Side-chain swaps in a nanobody designed against a bacterial transposase

Target, a bacterial transposase (possibly a single domain): MTRPRSELVSPADTPYYHCVCRCVRRAFLCGEDRFTNTDYSHRKQWVLERLALLGEVFTIELCAYAVMSNHYHLVVHLNPKRAESLSDTEVAERWAKLFTWPIMVGRYLAGKLTTDAEKQVAIDIIQQWRERLSDISWYMRCLNEHIARKANEEDKCKGRFWEGRFKSQAILDEAGLLACMTYVDLNPLRAGVVDTPEQSVDVSIH

Starting nanobody, numbered sequentially along the chain: QVQLQESGGGLVQAGGSLRLSCAASGNIPPFFFMGWYRQAPGKEREFVAAILSDEVTAYADSVKGRFTISRDNAKNTVYLQMNSLKPEDTAVYYCASAGRIYWGQGTQVTVSS

Here is the predicted structure of the unmutated complex.
């Protein structure tokens, strides 16, 4: 009786991910655009402020980040068990930091619903949100849509800011986590180097 | 939202020990990623140790076996026990949280030969 133990840990079950998202050609996430002599370094602060808010909402722990001129990296830890431990009120209050409650949820939490059918509708909505609080796709959407909106407002344009969906890689063990965190940690050091001619080469080709 | 304050740095002889503390205040969720970084004069800031929300620890190769990171959730404090200190451990030590969104002001560690 010697079958492989494939069910202990799988990429779909790992709580750790390395995520990357890249701007479209000619869009800047941060740093200086030497072609137009425009400095976008303030946009790094937009990313940091949004990541801080997302940390209050989601049960997803940010382990590392790097914000480069045209892309960013995150290392995150998904914590669905923490989401399971939250009360319905706590879930709804977290969700409200980003989205408006449907009336049914507000009435449920205020104790104003009188039928079990109405209560069940509200409970199902809150349970959907609870699942989203540890969902990496919802987390990344809330980050990316916010940054794109701010950048488009600043640039007075309506085009795509991000080249496509974020890319993610499951991190399967502690050694992989350390290696990935070390790699991502080094990118802020390279951001200091990003103010070099090397940083402007991709922009100058346009 | 989260404020970090390091303490415990100082001057110590090679081979000695120090214990750094990082007290966190503000709106601190439980099981919060915490890390220690250091920056020697003229060098880039480098990773030292981290403790993750699931209590997994990670250490830079240069400090493995000598440094130990730990946490006291009741005090919202993370510790770095530094043993067998070497002159190359001389640096300003920074505490960081939430993937380095939040940083402390740093505490100087000087190891004399």
């Amino acid at each position: 009786m010697t079958r492989p133990r494939s069910e202990l840990v799988s990429p779909a079950d790992t709580p750790y991910y390395h995520c990357v998202c890249r701007c479209v050609r000619r869009a800047f996430l941060c740093g200086e655009d030497r072609f137009t002599n425009t400095d976008y370094s303030h946009r790094k602060q937009w990313v940091l402020e949004r990541l801080a808010l997302l940390g209050e909402v989601f049960t997803i722990e940010l382990c590392a980040y790097a914000v480069m001129s045209n892309h960013y990296h995150l290392v995150v830890h998904l914590n669905p068990k923490r989401a399971e431990s939250l009360s319905d009120t706590e879930v709804a209050e977290r969700w409200a930091k980003l989205f408006t409650w449907p009336i049914m949820v507000g009435r449920y939490l205020a104790g104003k619903l009188t039928t079990d059918a109405e209560k069940q509708v509200a409970i199902d909505i809150i349970q959907q949100w609870r699942e989203r609080l540890s969902d990496i796709s919802w987390y990344m959407r809330c980050l990316n849509e916010h940054i794109a909106r701010k950048a488009n407002e600043e640039d007075k344009c309506k085009g795509r800011f991000w080249e496509g969906r974020f890319k993610s890689q499951a991190i399967l063990d502690e050694a992989g986590l350390l290696a990935c965190m070390t790699y991502v940690d080094l990118n802020p050091l390279r951001a200091g180097v990003v103010d070099t001619p090397e940083q402007s080469v991709d922009v100058s080709i346009h | 939202q989260v404020q970090l304050q390091e303490s415990g740095g100082g001057l110590v002889q090679a081979g000695g020990s120090l214990r750094l503390s990082c007290a966190a205040s503000g709106n601190i969720p439980p099981f919060f990623f915490m890390g220690w970084y250091r920056q020697a004069p003229g060098k880039e800031r480098e990773f030292v140790a981290a403790i993750l929300s699931d209590e997994v620890t990670a250490y830079a190769d240069s400090v493995k076996g000598r440094f130990t990171i730990s946490r006291d959730n009741a005090k919202n404090t993370v510790y770095l026990q530094m043993n067998s200190l070497k002159p190359e451990d001389t640096a300003v030590y920074y505490c960081a949280s939430a993937g380095r969104i939040y940083w402390g002001q740093g505490t100087q560690v000087t190891v004399s030969s």

All structures and outcomes here are computed predictions, not measurements, and real binding may differ.

The first step makes three swaps in the starting nanobody, F33E, T57E and Y102S, and the variant ranks far worse, with no reliable placement on the target. Originally, Phe33 in the binder's CDR1 rests against target Cys63 and Met181, while Thr57 in CDR2 and Tyr102 in CDR3 only graze target Glu174 and Ala52, respectively. A charge on the nonpolar Cys63 patch could be costly, as could one acid beside another, but the three effects cannot be separated. The starting design remains the template, the best design so far.

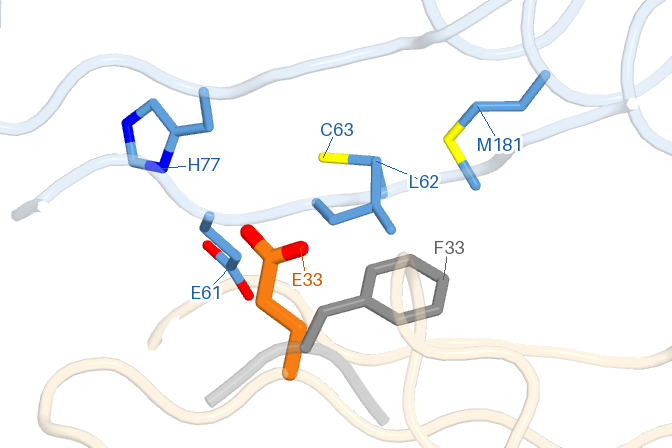
F33E laid onto the earlier pose near target Cys63 and Met181, with the old side chain in gray, the new one in orange and target residues in blue. These views use one predicted model apiece and draw its polar contacts as dashes; some don't hold up in repeat predictions, and the text doesn't count them.

Next, F32G in CDR1 comes out ahead in the prediction. Phe32 only brushes target Glu61, and the glycine does the same. The gain appears elsewhere, as binder Leu52 now lies against target Cys63. Removing a bulky, little-used ring may let the neighboring loops settle closer. Gly32 is carried forward.

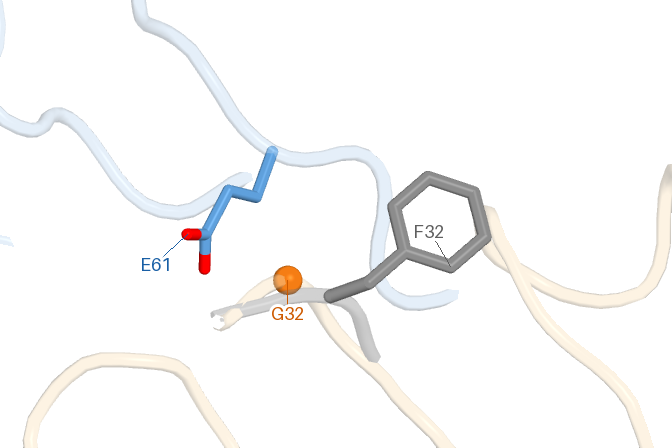
F32G beside target Glu61.

With Y102I, the design ranks far worse and has no dependable pose. Tyr102 makes only a glancing contact with target Ala52, so the contacts do not explain so large a drop. The tyrosine may support the shape of the short CDR3, and it stays.

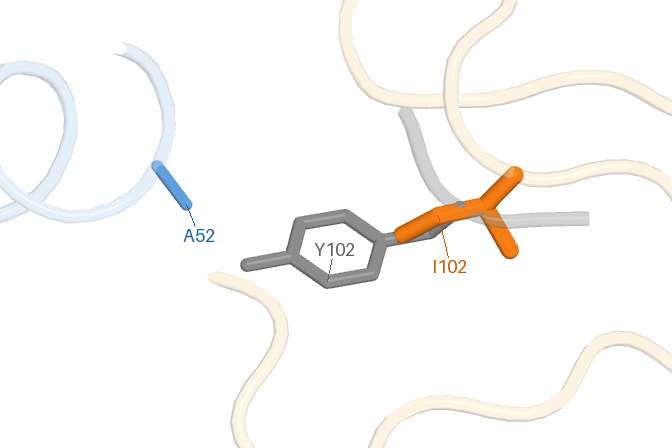
Y102I beside target Ala52.

The CDR2 swap D54K ranks worse. Asp54 hydrogen-bonds to target Tyr16 and leans on His77, whereas lysine finds no lasting partner. The pose shifts, binder Ser53 loses its hydrogen bonds to target Glu61 and His77, and framework Phe47 leaves target Leu178. A long, positive side chain seems to suit this spot poorly and to unsettle its neighbors. The template is unchanged.

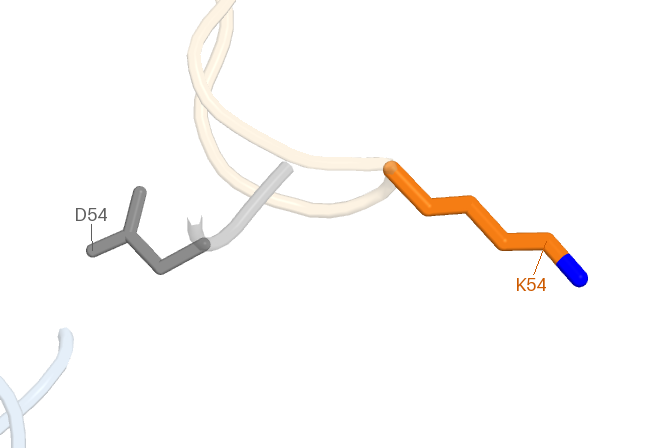
D54K, with the old binder laid onto the new pose and no target residue close enough to draw.

Together, F31V, Y59N and A98L fall far behind, and the complex cannot be modelled with confidence. Binder Phe31 (CDR1), Tyr59 (CDR2) and Ala98 (CDR3) lie at the fringe of the interface, just reaching target Glu61, Leu178 and Leu62, respectively. Such light contacts do not account for the result. A leucine might crowd the adjacent backbone pairing between binder Gly99 and target Leu62, but no swap is tested alone. None is kept.

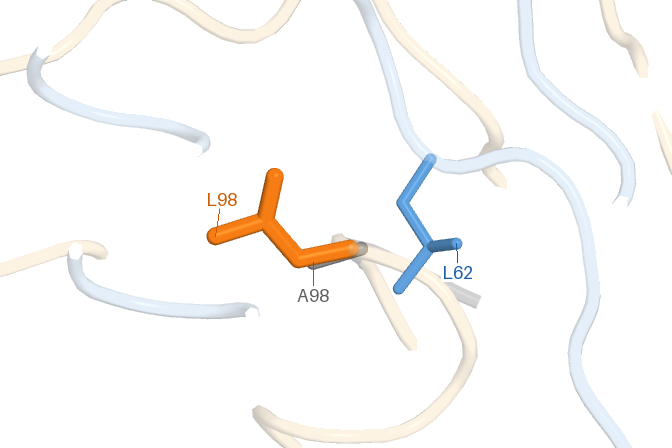
A98L beside target Leu62.

In the following step, I101L in CDR3 ranks better. Ile101 sits against target Leu51, Leu62 and Tyr65. With a shift in pose, leucine keeps those partners and also reaches Leu48 and Ala52 on the target helix. Leucine branches farther from the backbone, which may fit this hydrophobic pocket better in the present template. The swap is adopted.

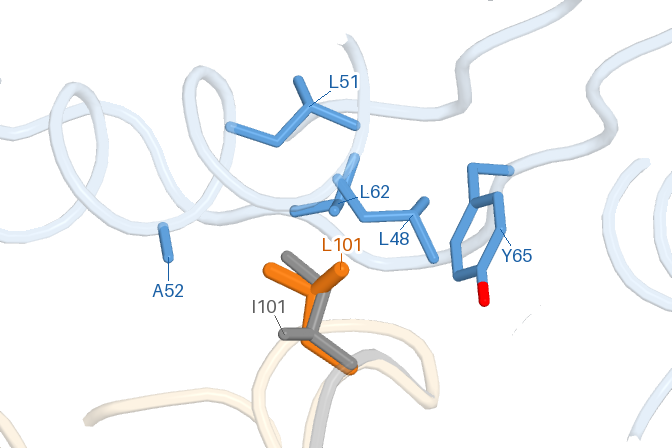
I101L among target Leu48, Leu51, Ala52, Leu62 and Tyr65.

The prediction puts L52Y, in CDR2, behind the template. Leu52 nestles against target Tyr16 and Cys63. Tyrosine instead lies along Met181, Thr182 and Asp185 and hydrogen-bonds to the aspartate. As the pose moves, binder Pro29 meets target Glu61, but framework Tyr37 loses its own bond to Asp185, and Ser53 loses those to Glu61 and His77. The ring is probably too large for the leucine's niche, so Leu52 stays.

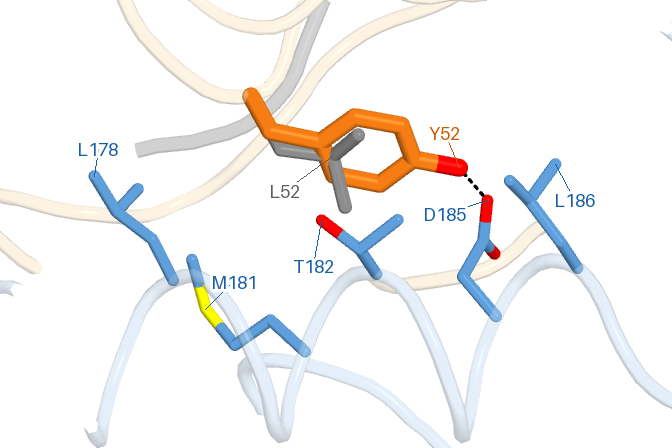
L52Y near target Met181, Thr182 and Asp185, with the old binder laid onto the new pose.

A step combining P29D and P30N in CDR1 with S53R in CDR2 ranks far better. Pro29 has no regular partner, and Pro30 only skims target Arg82. In the shifted pose, Asp29 forms salt bridges with target Arg82 and Arg94, despite the like charge of Glu61 nearby, and Asn30 hydrogen-bonds to target Glu56. Arg53 replaces the serine's hydrogen bonds to Glu61 and His77 with packing and a salt bridge against Glu61. Binder Asn27 also gains hydrogen bonds to target Arg94 and the Gly55 backbone, while Ile28 settles on Arg82. Matching this charged surface plausibly explains the gain, though no single swap can take the credit. All three enter the template.

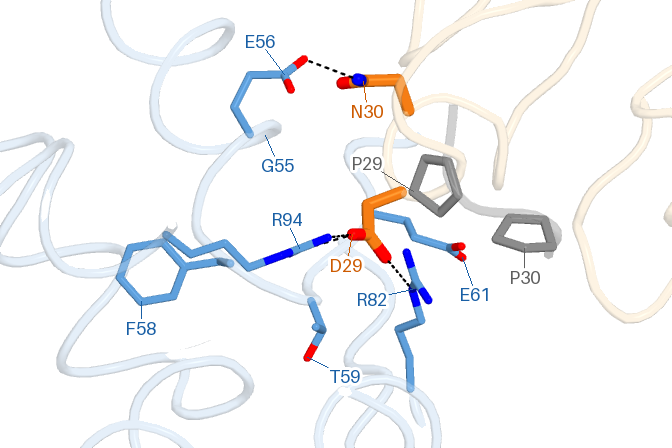
P29D and P30N near target Glu56, Glu61, Arg82 and Arg94.

D54Y ranks about level with the template. The aspartate's hydrogen bond and packing with target Tyr16 give way to ring contacts with Thr14 and His77, and binder Asp29 packs closer to target Arg82. The new contacts appear to offset the old, suggesting that this position needs some hold on the target but not necessarily an acid. Asp54 is retained.

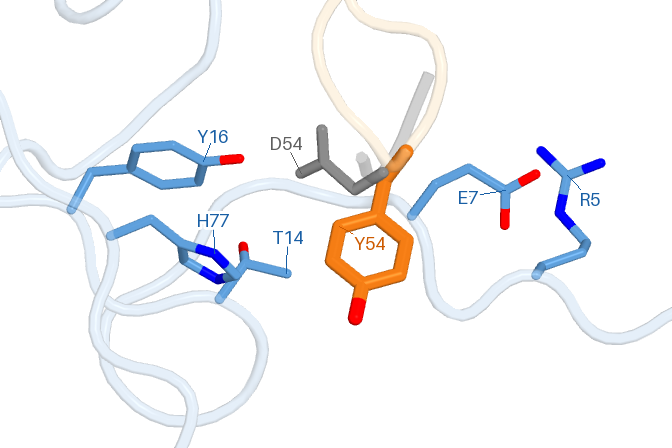
D54Y near target Thr14, Tyr16 and His77.

For L101K the ranking is far worse, and no convincing pose emerges. Leu101 is enclosed by target Leu48, Leu51, Ala52 and Tyr65. Lysine would bring a charge into this greasy pocket and pay for shedding its water, the likely reason for the drop. The template keeps leucine.

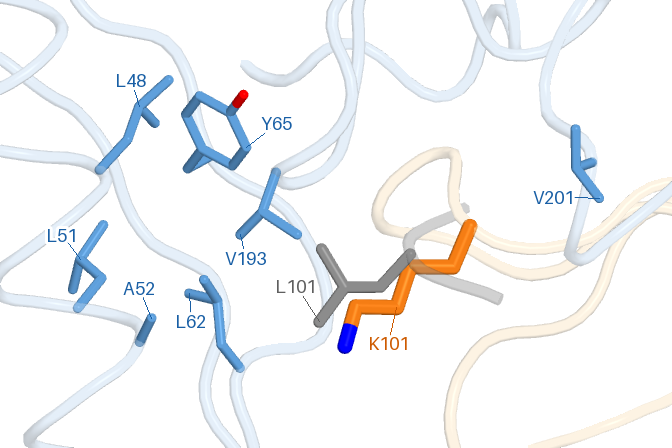
L101K near target Leu48, Leu51, Ala52, Leu62 and Tyr65.

The single swap R53N comes out behind. Asparagine hydrogen-bonds to target Tyr16, Glu61 and His77 but gives up arginine's salt bridge to Glu61. The pose shifts, moving binder Asp29 away from Glu61 and separating Asp54 from Tyr16. A positive charge facing Glu61 appears to be worth more here than several neutral hydrogen bonds, and Arg53 stays.

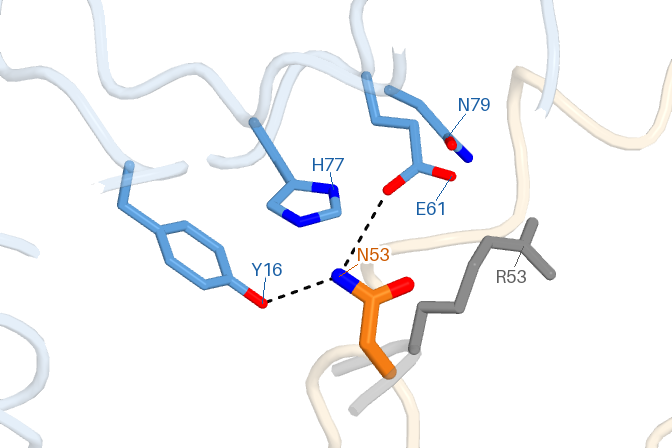
R53N near target Tyr16, Glu61 and His77.

When N27S, L101P and Y102F are made together, the variant ranks far worse and takes a different pose. Asn27 bonds to target Glu56, Arg94 and the Gly55 backbone, whereas serine holds on to nothing. Proline leaves the Leu101 pocket for target Val194, and phenylalanine merely brushes Pro188, where Tyr102 rests on Asp202. Losing the pocket anchor may matter, but any of the swaps could contribute. The template stands.

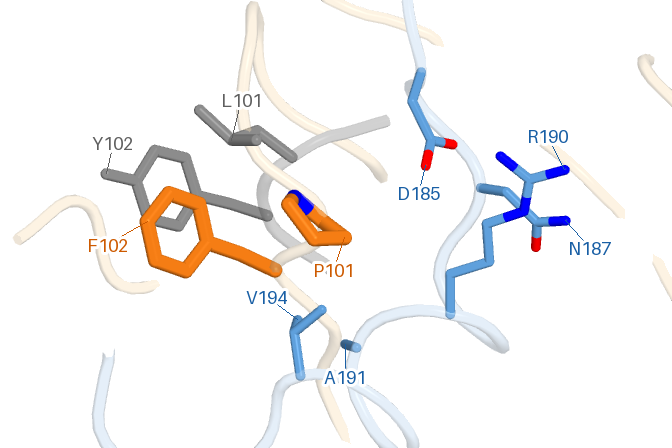
L101P and Y102F near target Asp185, Asn187 and Val194, with the old binder laid onto the new pose.

Lengthening the CDR1 acid with D29E leaves the ranking essentially unchanged. Glutamate preserves the salt bridges to target Arg82 and Arg94 and adds packing on Thr59 and Glu61, while the pose shifts and binder Asn27 loses its bond to Glu56. Charge seems to matter more than length here. Asp29 is kept.

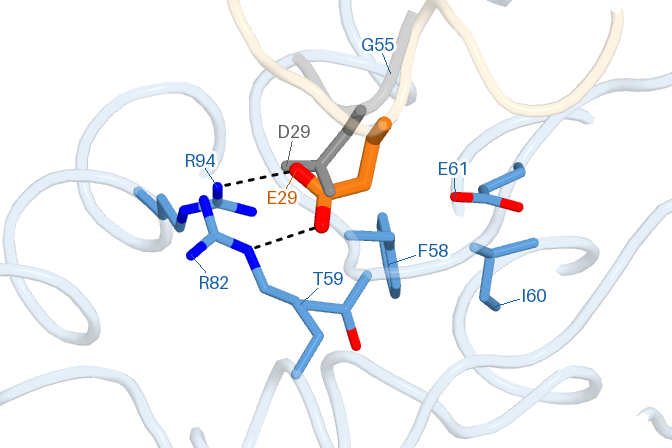
D29E near target Thr59, Glu61, Arg82 and Arg94.

The reversal L101I also ranks about the same. Isoleucine keeps target Leu48 and Tyr65 and trades Leu51 and Ala52 for Leu62. In the adjusted pose, binder Phe33 and Phe47 reach target Leu186, and Tyr37 bonds to its backbone instead of to Asp185. Leucine's earlier advantage thus seems to depend on the surrounding sequence. Leu101 remains.

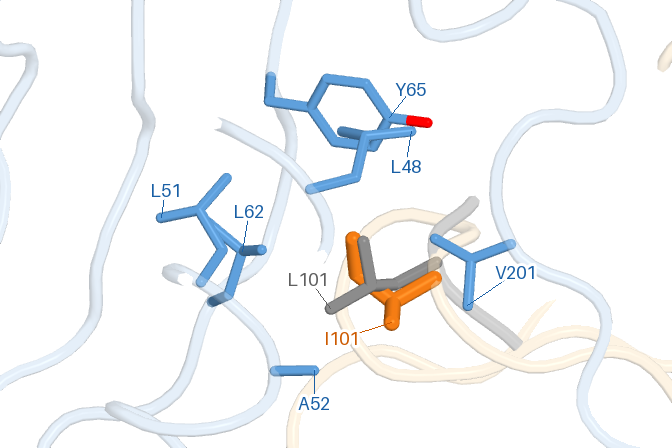
L101I among target Leu48, Leu51, Ala52, Leu62 and Tyr65.

The combination of L52D, D54F and Y102M comes out far behind, without a trustworthy pose. In the template, Leu52 fits among target Tyr16, Cys63, Leu177 and Met181, Asp54 bonds to Tyr16, and Tyr102 lies on Asp202. An acid in the leucine's nonpolar niche and the loss of Tyr102 are both plausible causes, but this step cannot assign blame. The swaps are discarded.

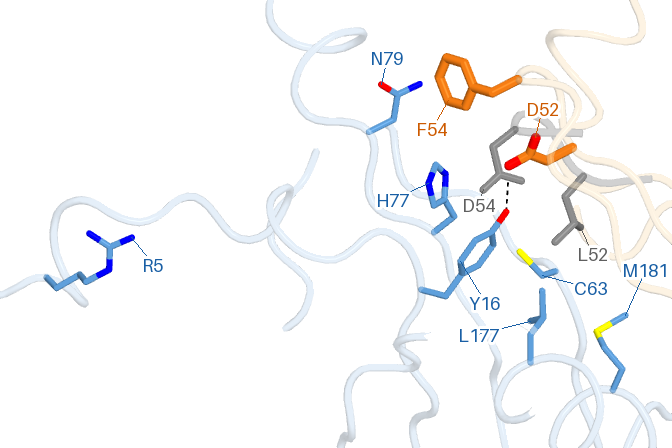
L52D and D54F near target Tyr16, Cys63, His77, Leu177 and Met181.

The best design overall carries P29D, P30N, F32G, S53R and I101L. It ranks far better than the start, and its interface is predicted with confidence.

Final nanobody: QVQLQESGGGLVQAGGSLRLSCAASGNIDNFGFMGWYRQAPGKEREFVAAILRDEVTAYADSVKGRFTISRDNAKNTVYLQMNSLKPEDTAVYYCASAGRLYWGQGTQVTVSS

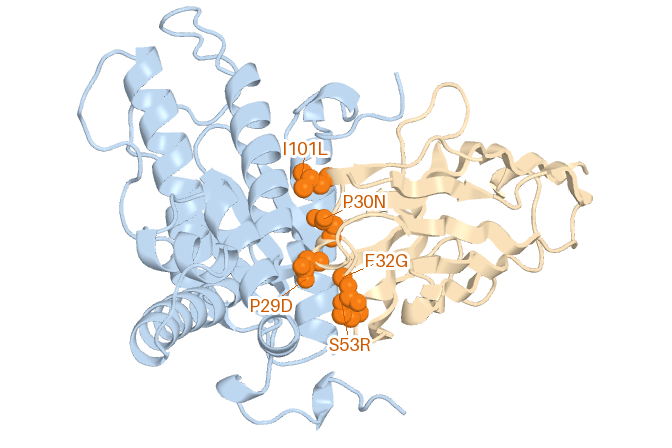
The whole final complex, with the target in pale blue, the binder in pale orange and side chains that differ from the start as orange spheres.

The predictions favor a binder with a hydrophobic center and matched charges around it. Binder position 101 suits leucine or isoleucine in the pocket by target Leu48 and Tyr65, while Leu52 and Phe33 cover target Cys63 and Met181. Beside the pocket, binder Gly99 pairs with the backbone of target Leu62, and Arg100 and Tyr37 engage target Asp185, although these binder residues are never varied. On the polar side, the favored arrangement is arginine at 53 facing target Glu61, either acid at 29 facing Arg82 and Arg94, and hydrogen-bonding asparagines at 27 and 30. Glycine is preferred to phenylalanine at 32, and 54 accepts aspartate or tyrosine. The predictions argue against lysine at 54 or 101, a tyrosine ring at 52 and, less directly, acids at 33 or 52. They also favor keeping Tyr102, since every variant lacking it ranks far worse, though only the isoleucine swap tests it alone.